# Substitutions in a minibinder against a LytTr DNA-binding domain-containing protein

The starting design is a 79-residue minibinder in which a loop joins two helices. Its second helix lies across strands, loops and a helix of the target, a LytTr DNA-binding domain-containing protein from Lachnospiraceae. All structures and binding changes described here are computational predictions, not experimental observations.

Target sequence, possibly a single domain of the protein: MKDMVEIEVVLDERYTDPLVTIRTRSNTQQVENIIYAIEDASHSDFPQIAAVKDEVVVFVPQRDIVRVHTEGRKVVIQTEEDVFTVKRTLAGLEDVLNPSRFLRISQSEIINLYKVRSFDFNLAGTIGVEFDCGIKSWASRSRVKQIKALLKHNSIKGV

Starting binder sequence: MTAEEYQEIIDRLEREIERINRTMAKLIAFAVKNLDEDGEPIERAFIQLDILLFRKEFLERLLRRSKRRQARAREEARQ

Modelled complex:
């Protein structure tokens, strides 16, 4: 194909989101088609979640969420760096979170499967969940079958 | 489409985004004033904020696309 696009990937841990730079002589229709494809590939089919930190309303991207759980009477979103409160039920959040990435593991907790490092099935009565960031959670034993099924289809390590 | 036709689309998108911003500002002000409350009114406000932000992000993507297409139309007209 004439007009091949040369792609260079530069890894820099300071970027939490990718930066795309297009270097071109002019802004042709080909360039517009490339931009459209990048935007289409990067947009989310799932909403950000409105939450509260320090009396300020913030919006949390779903990709940043490690887990959602109850803490006392409050529902809390945990990211790697922060904790936010949410004025919604776990059931209501379960309805808007991406079901390919989030799993309800108990009456009080939803986890992001993409943030899990490992599951530990050797515990009596529970399943241990260790996240990449070092946080730990515990799933109800009633979820064993469901979690094992997900591990077969999602390349998530079971321990 | 001409640059002028794109400008009409851009103006409509900007007006709708501004309406969303004003509604979100009212909901955020309500939410901040009622952070210690529980129940349907506060929950409903947070649900609406999620919906409005999602719609706003969609409209902003269309706006960026329209602006790029307008710029291209202007460049082609100068040739």
């Amino acid at each position: 194909m004439k007009d091949m696009v040369e792609i260079e990937v530069v890894l820099d841990e300071r970027y939490t989101d990718p930066l795309v730079t297009i270097r071109t002589r002019s802004n042709t229709q080909q360039v517009e088609n490339i931009i459209y494809a990048i935007e289409d590939a990067s947009h989310s089919d799932f909403p950000q979640i409105a939450a509260v930190k320090d009396e300020v309303v913030v919006f949390v991207p779903q990709r940043d969420i490690v887990r959602v759980h109850t803490e006392g009477r409050k529902v809390v979103i945990q990211t790697e760096e922060d904790v936010f409160t949410v004025k919604r039920t776990l059931a209501g959040l379960e309805d808007v979170l991406n079901p390919s990435r989030f799993l309800r593991i108990s009456q009080s907790e939803i986890i992001n499967l993409y943030k899990v490092r490992s599951f530990d099935f050797n515990l009596a009565g529970t399943i241990g969940v260790e996240f990449d960031c070092g946080i730990k959670s515990w799933a109800s034993r009633s979820r064993v079958k469901q979690i094992k099924a997900l591990l077969k289809h999602n390349s998530i390590k079971g321990v | 489409m001409t640059a002028e036709e794109y400008q009409e689309i851009i103006d409509r998108l900007e007006r709708e985004i501004e309406r969303i911003n004003r509604t979100m500002a009212k909901l955020i002000a309500f939410a901040v004033k009622n952070l210690d409350e529980d129940g349907e009114p506060i929950e409903r406000a947070f649900i609406q904020l999620d919906i409005l932000l999602f719609r706003k992000e969609f409209l902003e993507r269309l706006l960026r696309r329209s602006k790029r297409r307008q710029a291209r139309a202007r460049e082609e007209a100068r040739q």

At one end of the interface, binder Met24, Ile28, Leu35, Phe46 and Leu49 cover a hydrophobic strand surface that includes target Val52, Val57 and Phe59. Nearby, binder Asp38 pairs with target Arg73 and Lys87, and binder Asp50 with target Arg88. At the other end, binder arginines face an acidic target helix.

## The acidic helix and the basic loop

The first variant changes binder arginine 68 to phenylalanine. The arginine forms salt bridges with target Glu32 and Glu39. In the prediction, the substitution seems to help binding, and it is carried forward. Phe68 rests against target Asn27, Val31, Glu32 and Ile35, suggesting that nonpolar contact can make up for the lost charge pairing in this background.

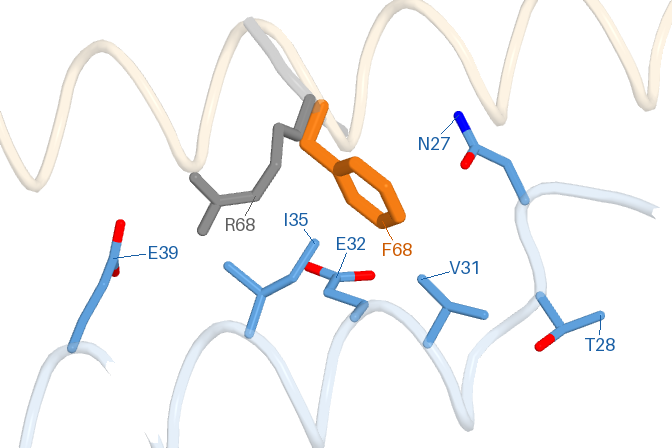
Binder arginine 68 to phenylalanine, with the old side chain gray, the new one orange and target residues, including Val31, Glu32 and Ile35, blue. The close-ups each come from a single predicted structure, whose polar contacts are dashed; a bond that most other predictions lack is treated as absent in the text.

The next variant changes binder isoleucine 42 to tryptophan, glutamate 43 to asparagine, arginine 65 to phenylalanine and arginine 72 to asparagine. Ile42 and Glu43 touch target Lys87 and Arg88, respectively, while Arg65 pairs with target Glu39 and Asp40, and Arg72 with target Glu32. The modelled binder greatly underperforms the best design so far and is dropped. It cannot be placed reliably on the target. Lost charge pairing may contribute, but no substitution can be singled out.

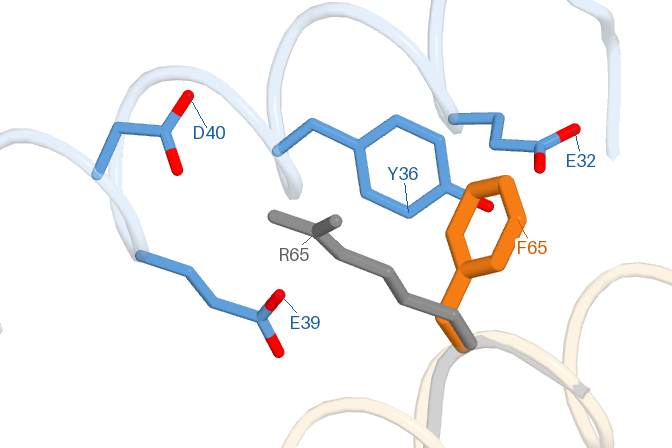
Binder arginine 65 to phenylalanine, overlaid on the earlier pose beside target Tyr36, Glu39 and Asp40.

Changing binder arginine 61 to glutamate reverses the charge of a residue lying against target His43. This is predicted to leave a much poorer binder than the best design so far, so Arg61 stays. The variant's position is uncertain, though repulsion from nearby target Glu39 is a plausible cause.

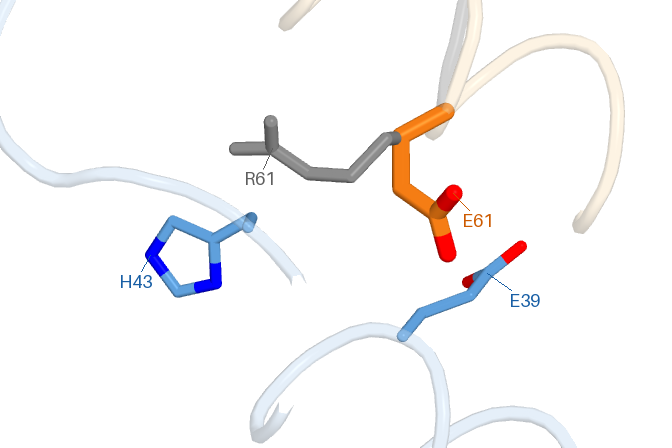
Binder arginine 61 to glutamate, overlaid on the earlier pose beside target Glu39 and His43.

Binder isoleucine 47 to aspartate replaces a hydrophobic contact with target Arg88. Computed binding remains comparable, and Ile47 is retained. Asp47 forms a salt bridge with Arg88, while binder Glu43 loses its contact with that arginine, so the gain and loss may cancel.

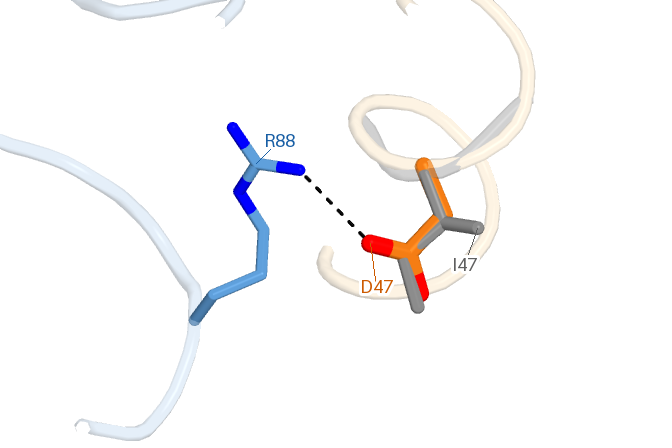
Binder isoleucine 47 to aspartate beside target Arg88.

Another variant combines binder isoleucine 42 to aspartate, glutamate 43 to glutamine, aspartate 50 to isoleucine and arginine 69 to methionine. Ile42 and Glu43 meet target Lys87 and Arg88. Asp50 touches target Ile49, hydrogen-bonds to the Ala50 backbone and pairs with Arg88, while Arg69 bonds to target Glu32 and Tyr36. Affinity is estimated to be far lower than that of the best design so far, and the set is discarded. No dependable complex emerges. Isoleucine cannot make the polar bonds of Asp50, but that is only one possible cause.

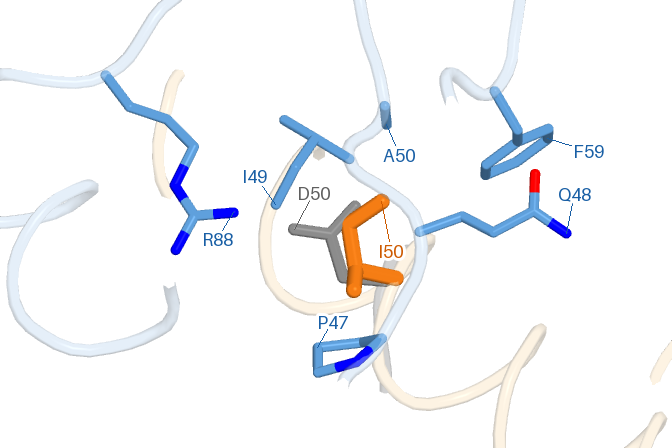
Binder aspartate 50 to isoleucine, overlaid on the earlier pose beside target Ile49, Ala50 and Arg88.

Binder arginine 72 to glutamate alters a residue that touches target Asn27, hydrogen-bonds to Gln29 and pairs with Glu32. The model rates it as likely very detrimental to binding, and Arg72 is kept. The new contacts are unresolved, but a carboxylate facing target Glu32 would presumably turn attraction into repulsion.

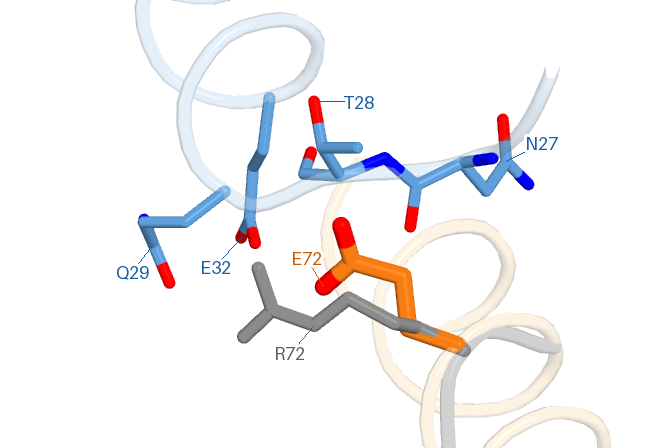
Binder arginine 72 to glutamate, overlaid on the earlier pose beside target Asn27, Gln29 and Glu32.

## The strand surface and the neighboring helix

Binder leucine 49 to valine shortens a side chain that sits against target Ala50 and Phe59. The substitution seems to hurt predicted binding severely and is not adopted. With no trustworthy placement, the reason is tentative: valine may fall short of this surface, and its beta-branched shape suits a helix less well.

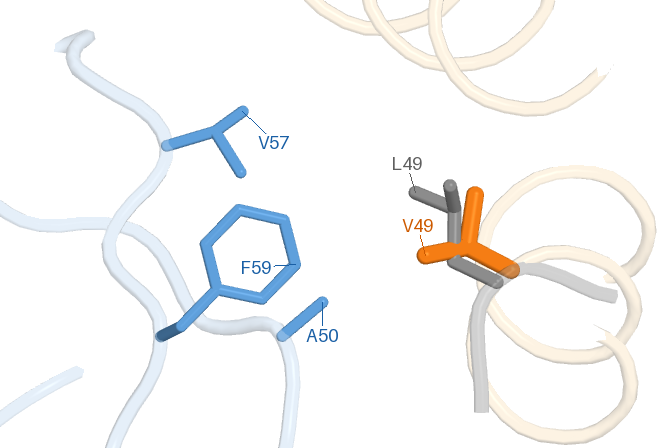
Binder leucine 49 to valine beside target Ala50, Val57 and Phe59.

Binder glutamate 57 to glycine removes a side chain that hydrogen-bonds to target Gln48. In the model, this binder falls far behind the best design so far, so Glu57 remains. Its binding arrangement is undefined. Both the missing hydrogen bond and the tendency of glycine to loosen helices could matter.

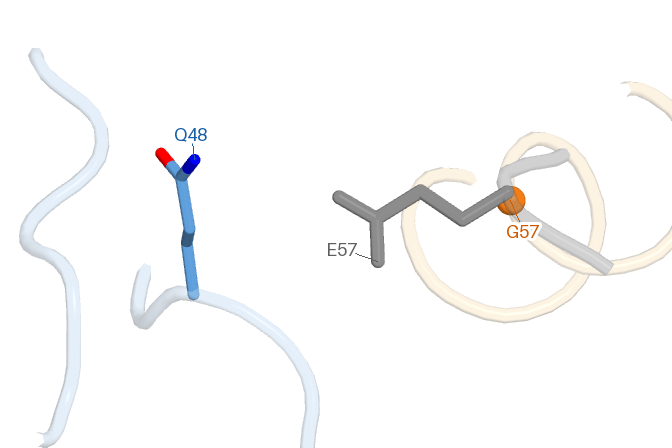
Binder glutamate 57 to glycine beside target Gln48.

Binder arginine 69 to tryptophan replaces a residue that pairs with target Glu32 and hydrogen-bonds to Tyr36. Against the best design so far, the result is predicted to be a far poorer binder, and it is set aside. No clear fit is found, perhaps because the large, rigid ring cannot reproduce the bonds of a flexible polar side chain.

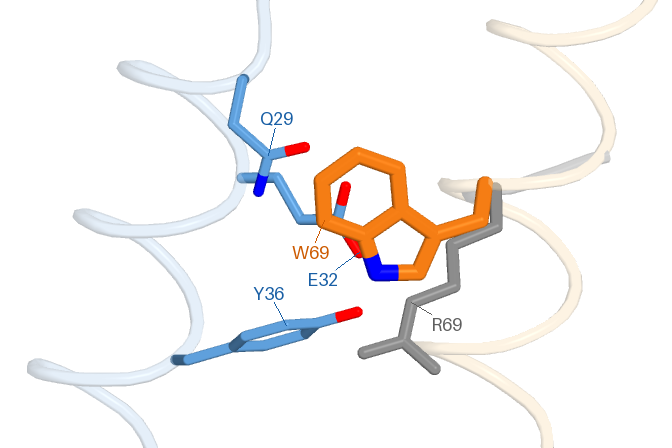
Binder arginine 69 to tryptophan, overlaid on the earlier pose beside target Gln29, Glu32 and Tyr36.

The following variant changes binder glutamate 37 to tyrosine, phenylalanine 46 to methionine, phenylalanine 54 to serine and arginine 65 to glutamate. Glu37 bonds through its backbone to target Lys87, and Phe46 covers target Ala50, Ala51, Val52, Val57 and Lys87. Phe54 lies on the target loop from Asp45 to Pro47, while Arg65 meets target Tyr36, Glu39 and Asp40. Computed binding deteriorates sharply, and none of the substitutions is kept. The complex is too uncertain to interpret, leaving lost aromatic packing and charge reversal as candidates that cannot be separated.

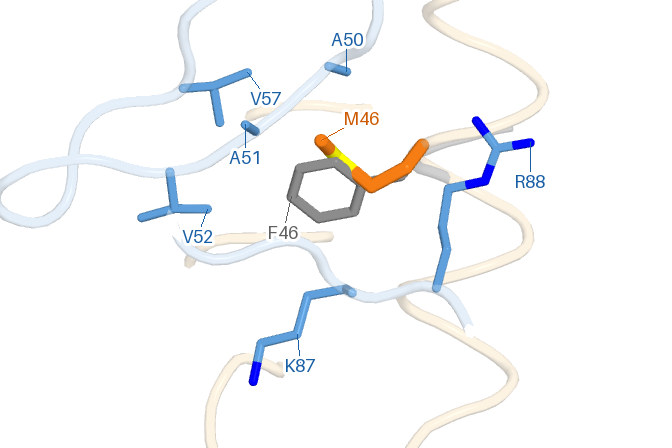
Binder phenylalanine 46 to methionine, overlaid on the earlier pose beside target Ala50, Val52, Val57 and Lys87.

Binder leucine 53 to histidine changes a residue in contact with target Gln48 and Phe59. Affinity is estimated to be higher than that of the best design so far, and His53 is carried forward with Phe68. The histidine keeps the same partners, while binder Phe46 loses contact with target Val57. A polar ring may suit a site between an amide and an aromatic group, although the contacts alone do not explain the gain.

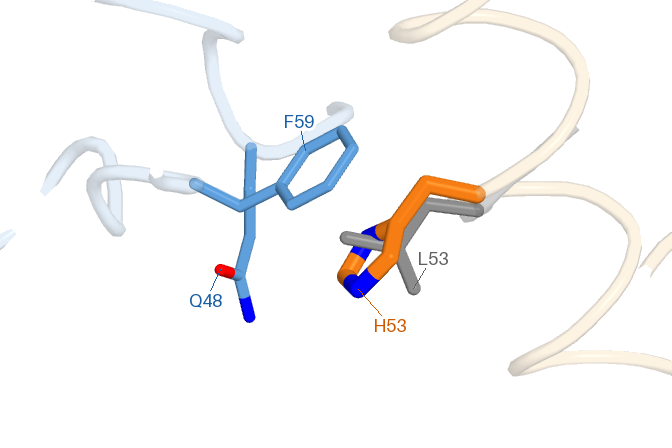
Binder leucine 53 to histidine beside target Gln48 and Phe59.

## The charged flanks of the interface

Binder arginine 69 to glutamine removes the charge from a residue bonded to target Glu32 and Tyr36. The prediction is that this is likely neutral for binding, and the best design so far is unchanged. Gln69 hydrogen-bonds to the same partners. Together with the tryptophan result, this suggests that a flexible polar side chain matters more here than charge.

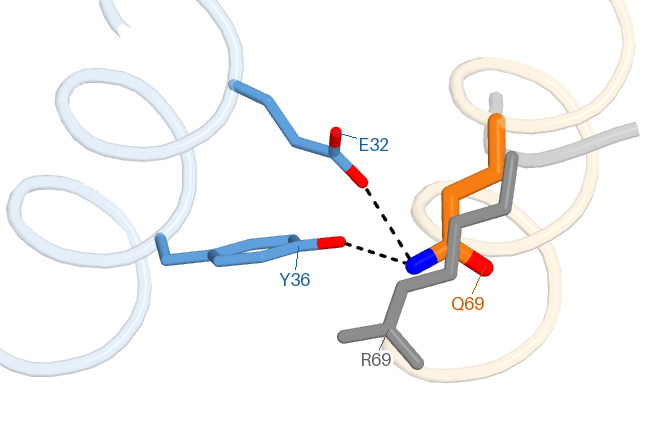
Binder arginine 69 to glutamine beside target Glu32 and Tyr36.

Binder glutamate 43 to aspartate shortens a side chain that rests on target Arg88. It seems to hurt modelled binding, so Glu43 stays. Asp43 only grazes target Lys87 and Arg88, although binder Phe46 regains target Val57. Since the charge is the same, the longer reach of glutamate probably matters.

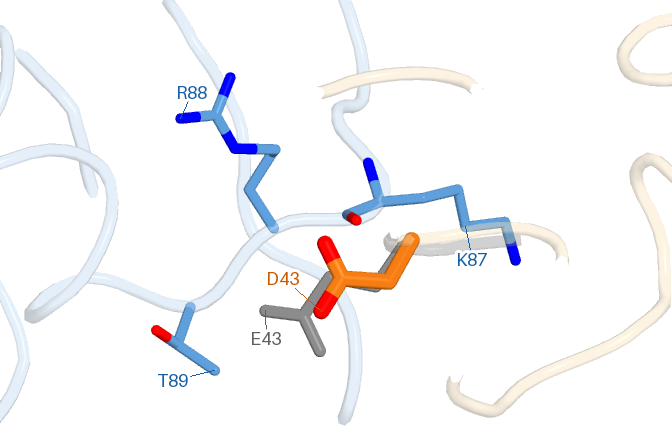
Binder glutamate 43 to aspartate beside target Lys87, Arg88 and Thr89.

A further variant changes binder glutamate 37 to glycine, aspartate 50 to tryptophan, histidine 53 to leucine and phenylalanine 68 to threonine. On the target, the old residues respectively engage Lys87; Ile49, Ala50 and Arg88; Gln48 and Phe59; and the patch around Val31 and Ile35. The binder is predicted to underperform the best design so far by a wide margin and is dropped. It has no well-defined position. Replacing the polar bonds of Asp50 with a bulky ring is a plausible cause, but that substitution is not tested alone.

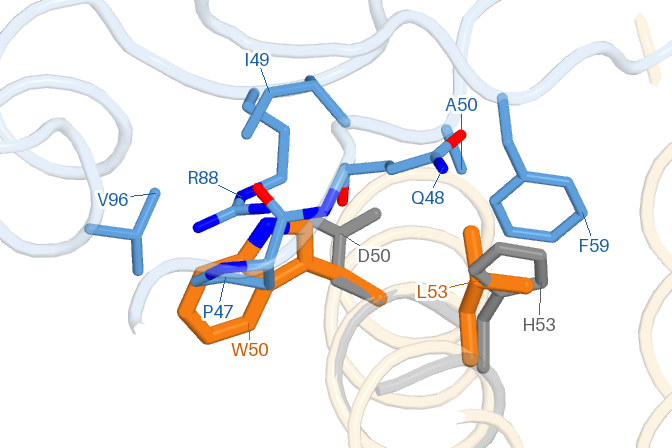
Binder aspartate 50 to tryptophan and histidine 53 to leucine, overlaid on the earlier pose beside target Gln48, Ala50, Phe59 and Arg88.

Binder isoleucine 42 to glutamine puts a polar side chain where a hydrophobic one touches target Lys87. This is expected to leave a much poorer binder, and it is not kept. Its contacts cannot be assigned reliably, but the position may need a nonpolar group against the hydrocarbon part of the lysine.

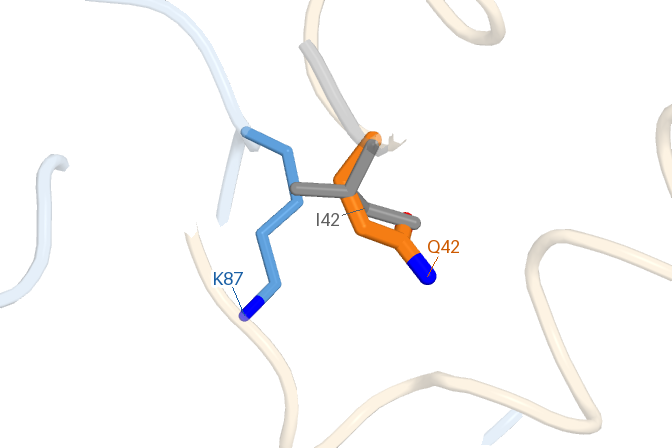
Binder isoleucine 42 to glutamine beside target Lys87.

Another combination changes binder isoleucine 42 to valine, phenylalanine 58 to arginine, phenylalanine 68 to arginine and arginine 69 to glutamine. Ile42 touches target Lys87, and Phe58 has no persistent target contact. Phe68 covers the patch around target Val31 and Ile35, and Arg69 bonds to target Glu32 and Tyr36. Predicted binding improves over the best design so far, and the whole set is adopted.

Val42 keeps the contact with target Lys87, and Arg58 still has no steady partner on the target. Arg68 lies against target Glu32 and Ile35 and restores salt bridges to Glu32 and Glu39, while Gln69 only brushes target Gln29 and Glu32. Elsewhere, binder Phe46 regains target Val57, and binder Arg64 loses its salt bridge to target Glu39. Binder Arg72 loses its pairing with target Glu32 but gains a hydrogen bond to the Asn27 backbone. No single substitution can take the credit. Because phenylalanine earlier outperforms arginine at position 68 in the model, either that preference depends on its neighbors or the other substitutions outweigh the reversal.

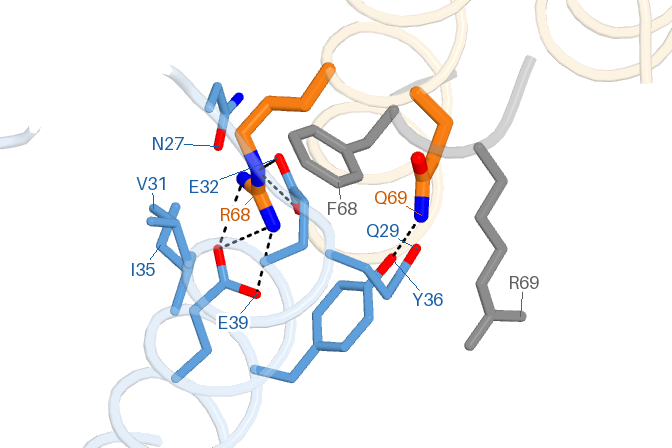
Binder phenylalanine 68 to arginine and arginine 69 to glutamine beside target Glu32, Ile35, Tyr36 and Glu39.

## The whole interface

This last variant is the best design overall and is predicted to bind far better than the starting design. It differs from the start at Val42, His53, Arg58 and Gln69, and its interface is modelled with confidence.

Final binder sequence: MTAEEYQEIIDRLEREIERINRTMAKLIAFAVKNLDEDGEPVERAFIQLDILHFRKERLERLLRRSKRQQARAREEARQ

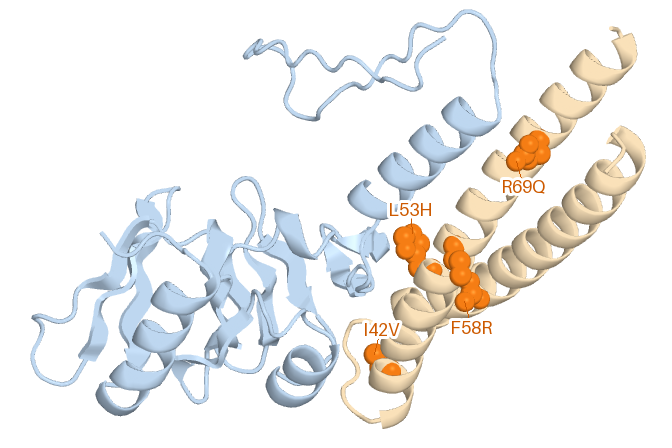
The final complex, with the target pale blue, the binder pale orange and the side chains that differ from the start as orange spheres.

The predictions favor a binder that covers the target's strands with hydrophobic side chains and complements the charges on either side. In the middle of the binder, they prefer leucine over valine at 49, histidine over leucine at 53, and glutamate over glycine at 57. Binder Phe46, Asp50 and Phe54 supply central packing and polar bonds, though they are only ever replaced in combinations. Facing target Lys87 and Arg88, the favored residues are a branched hydrophobe at 42 and glutamate at 43, while 47 accepts isoleucine or aspartate.

Along the target's acidic helix, the predictions favor keeping binder arginines at 61 and 72 and, less certainly, 65. Position 68 can use phenylalanine or arginine, and 69 arginine or glutamine. They weigh against acidic residues facing that helix, tryptophan at 69, a polar side chain at 42, and shorter side chains at 43, 49 and 57.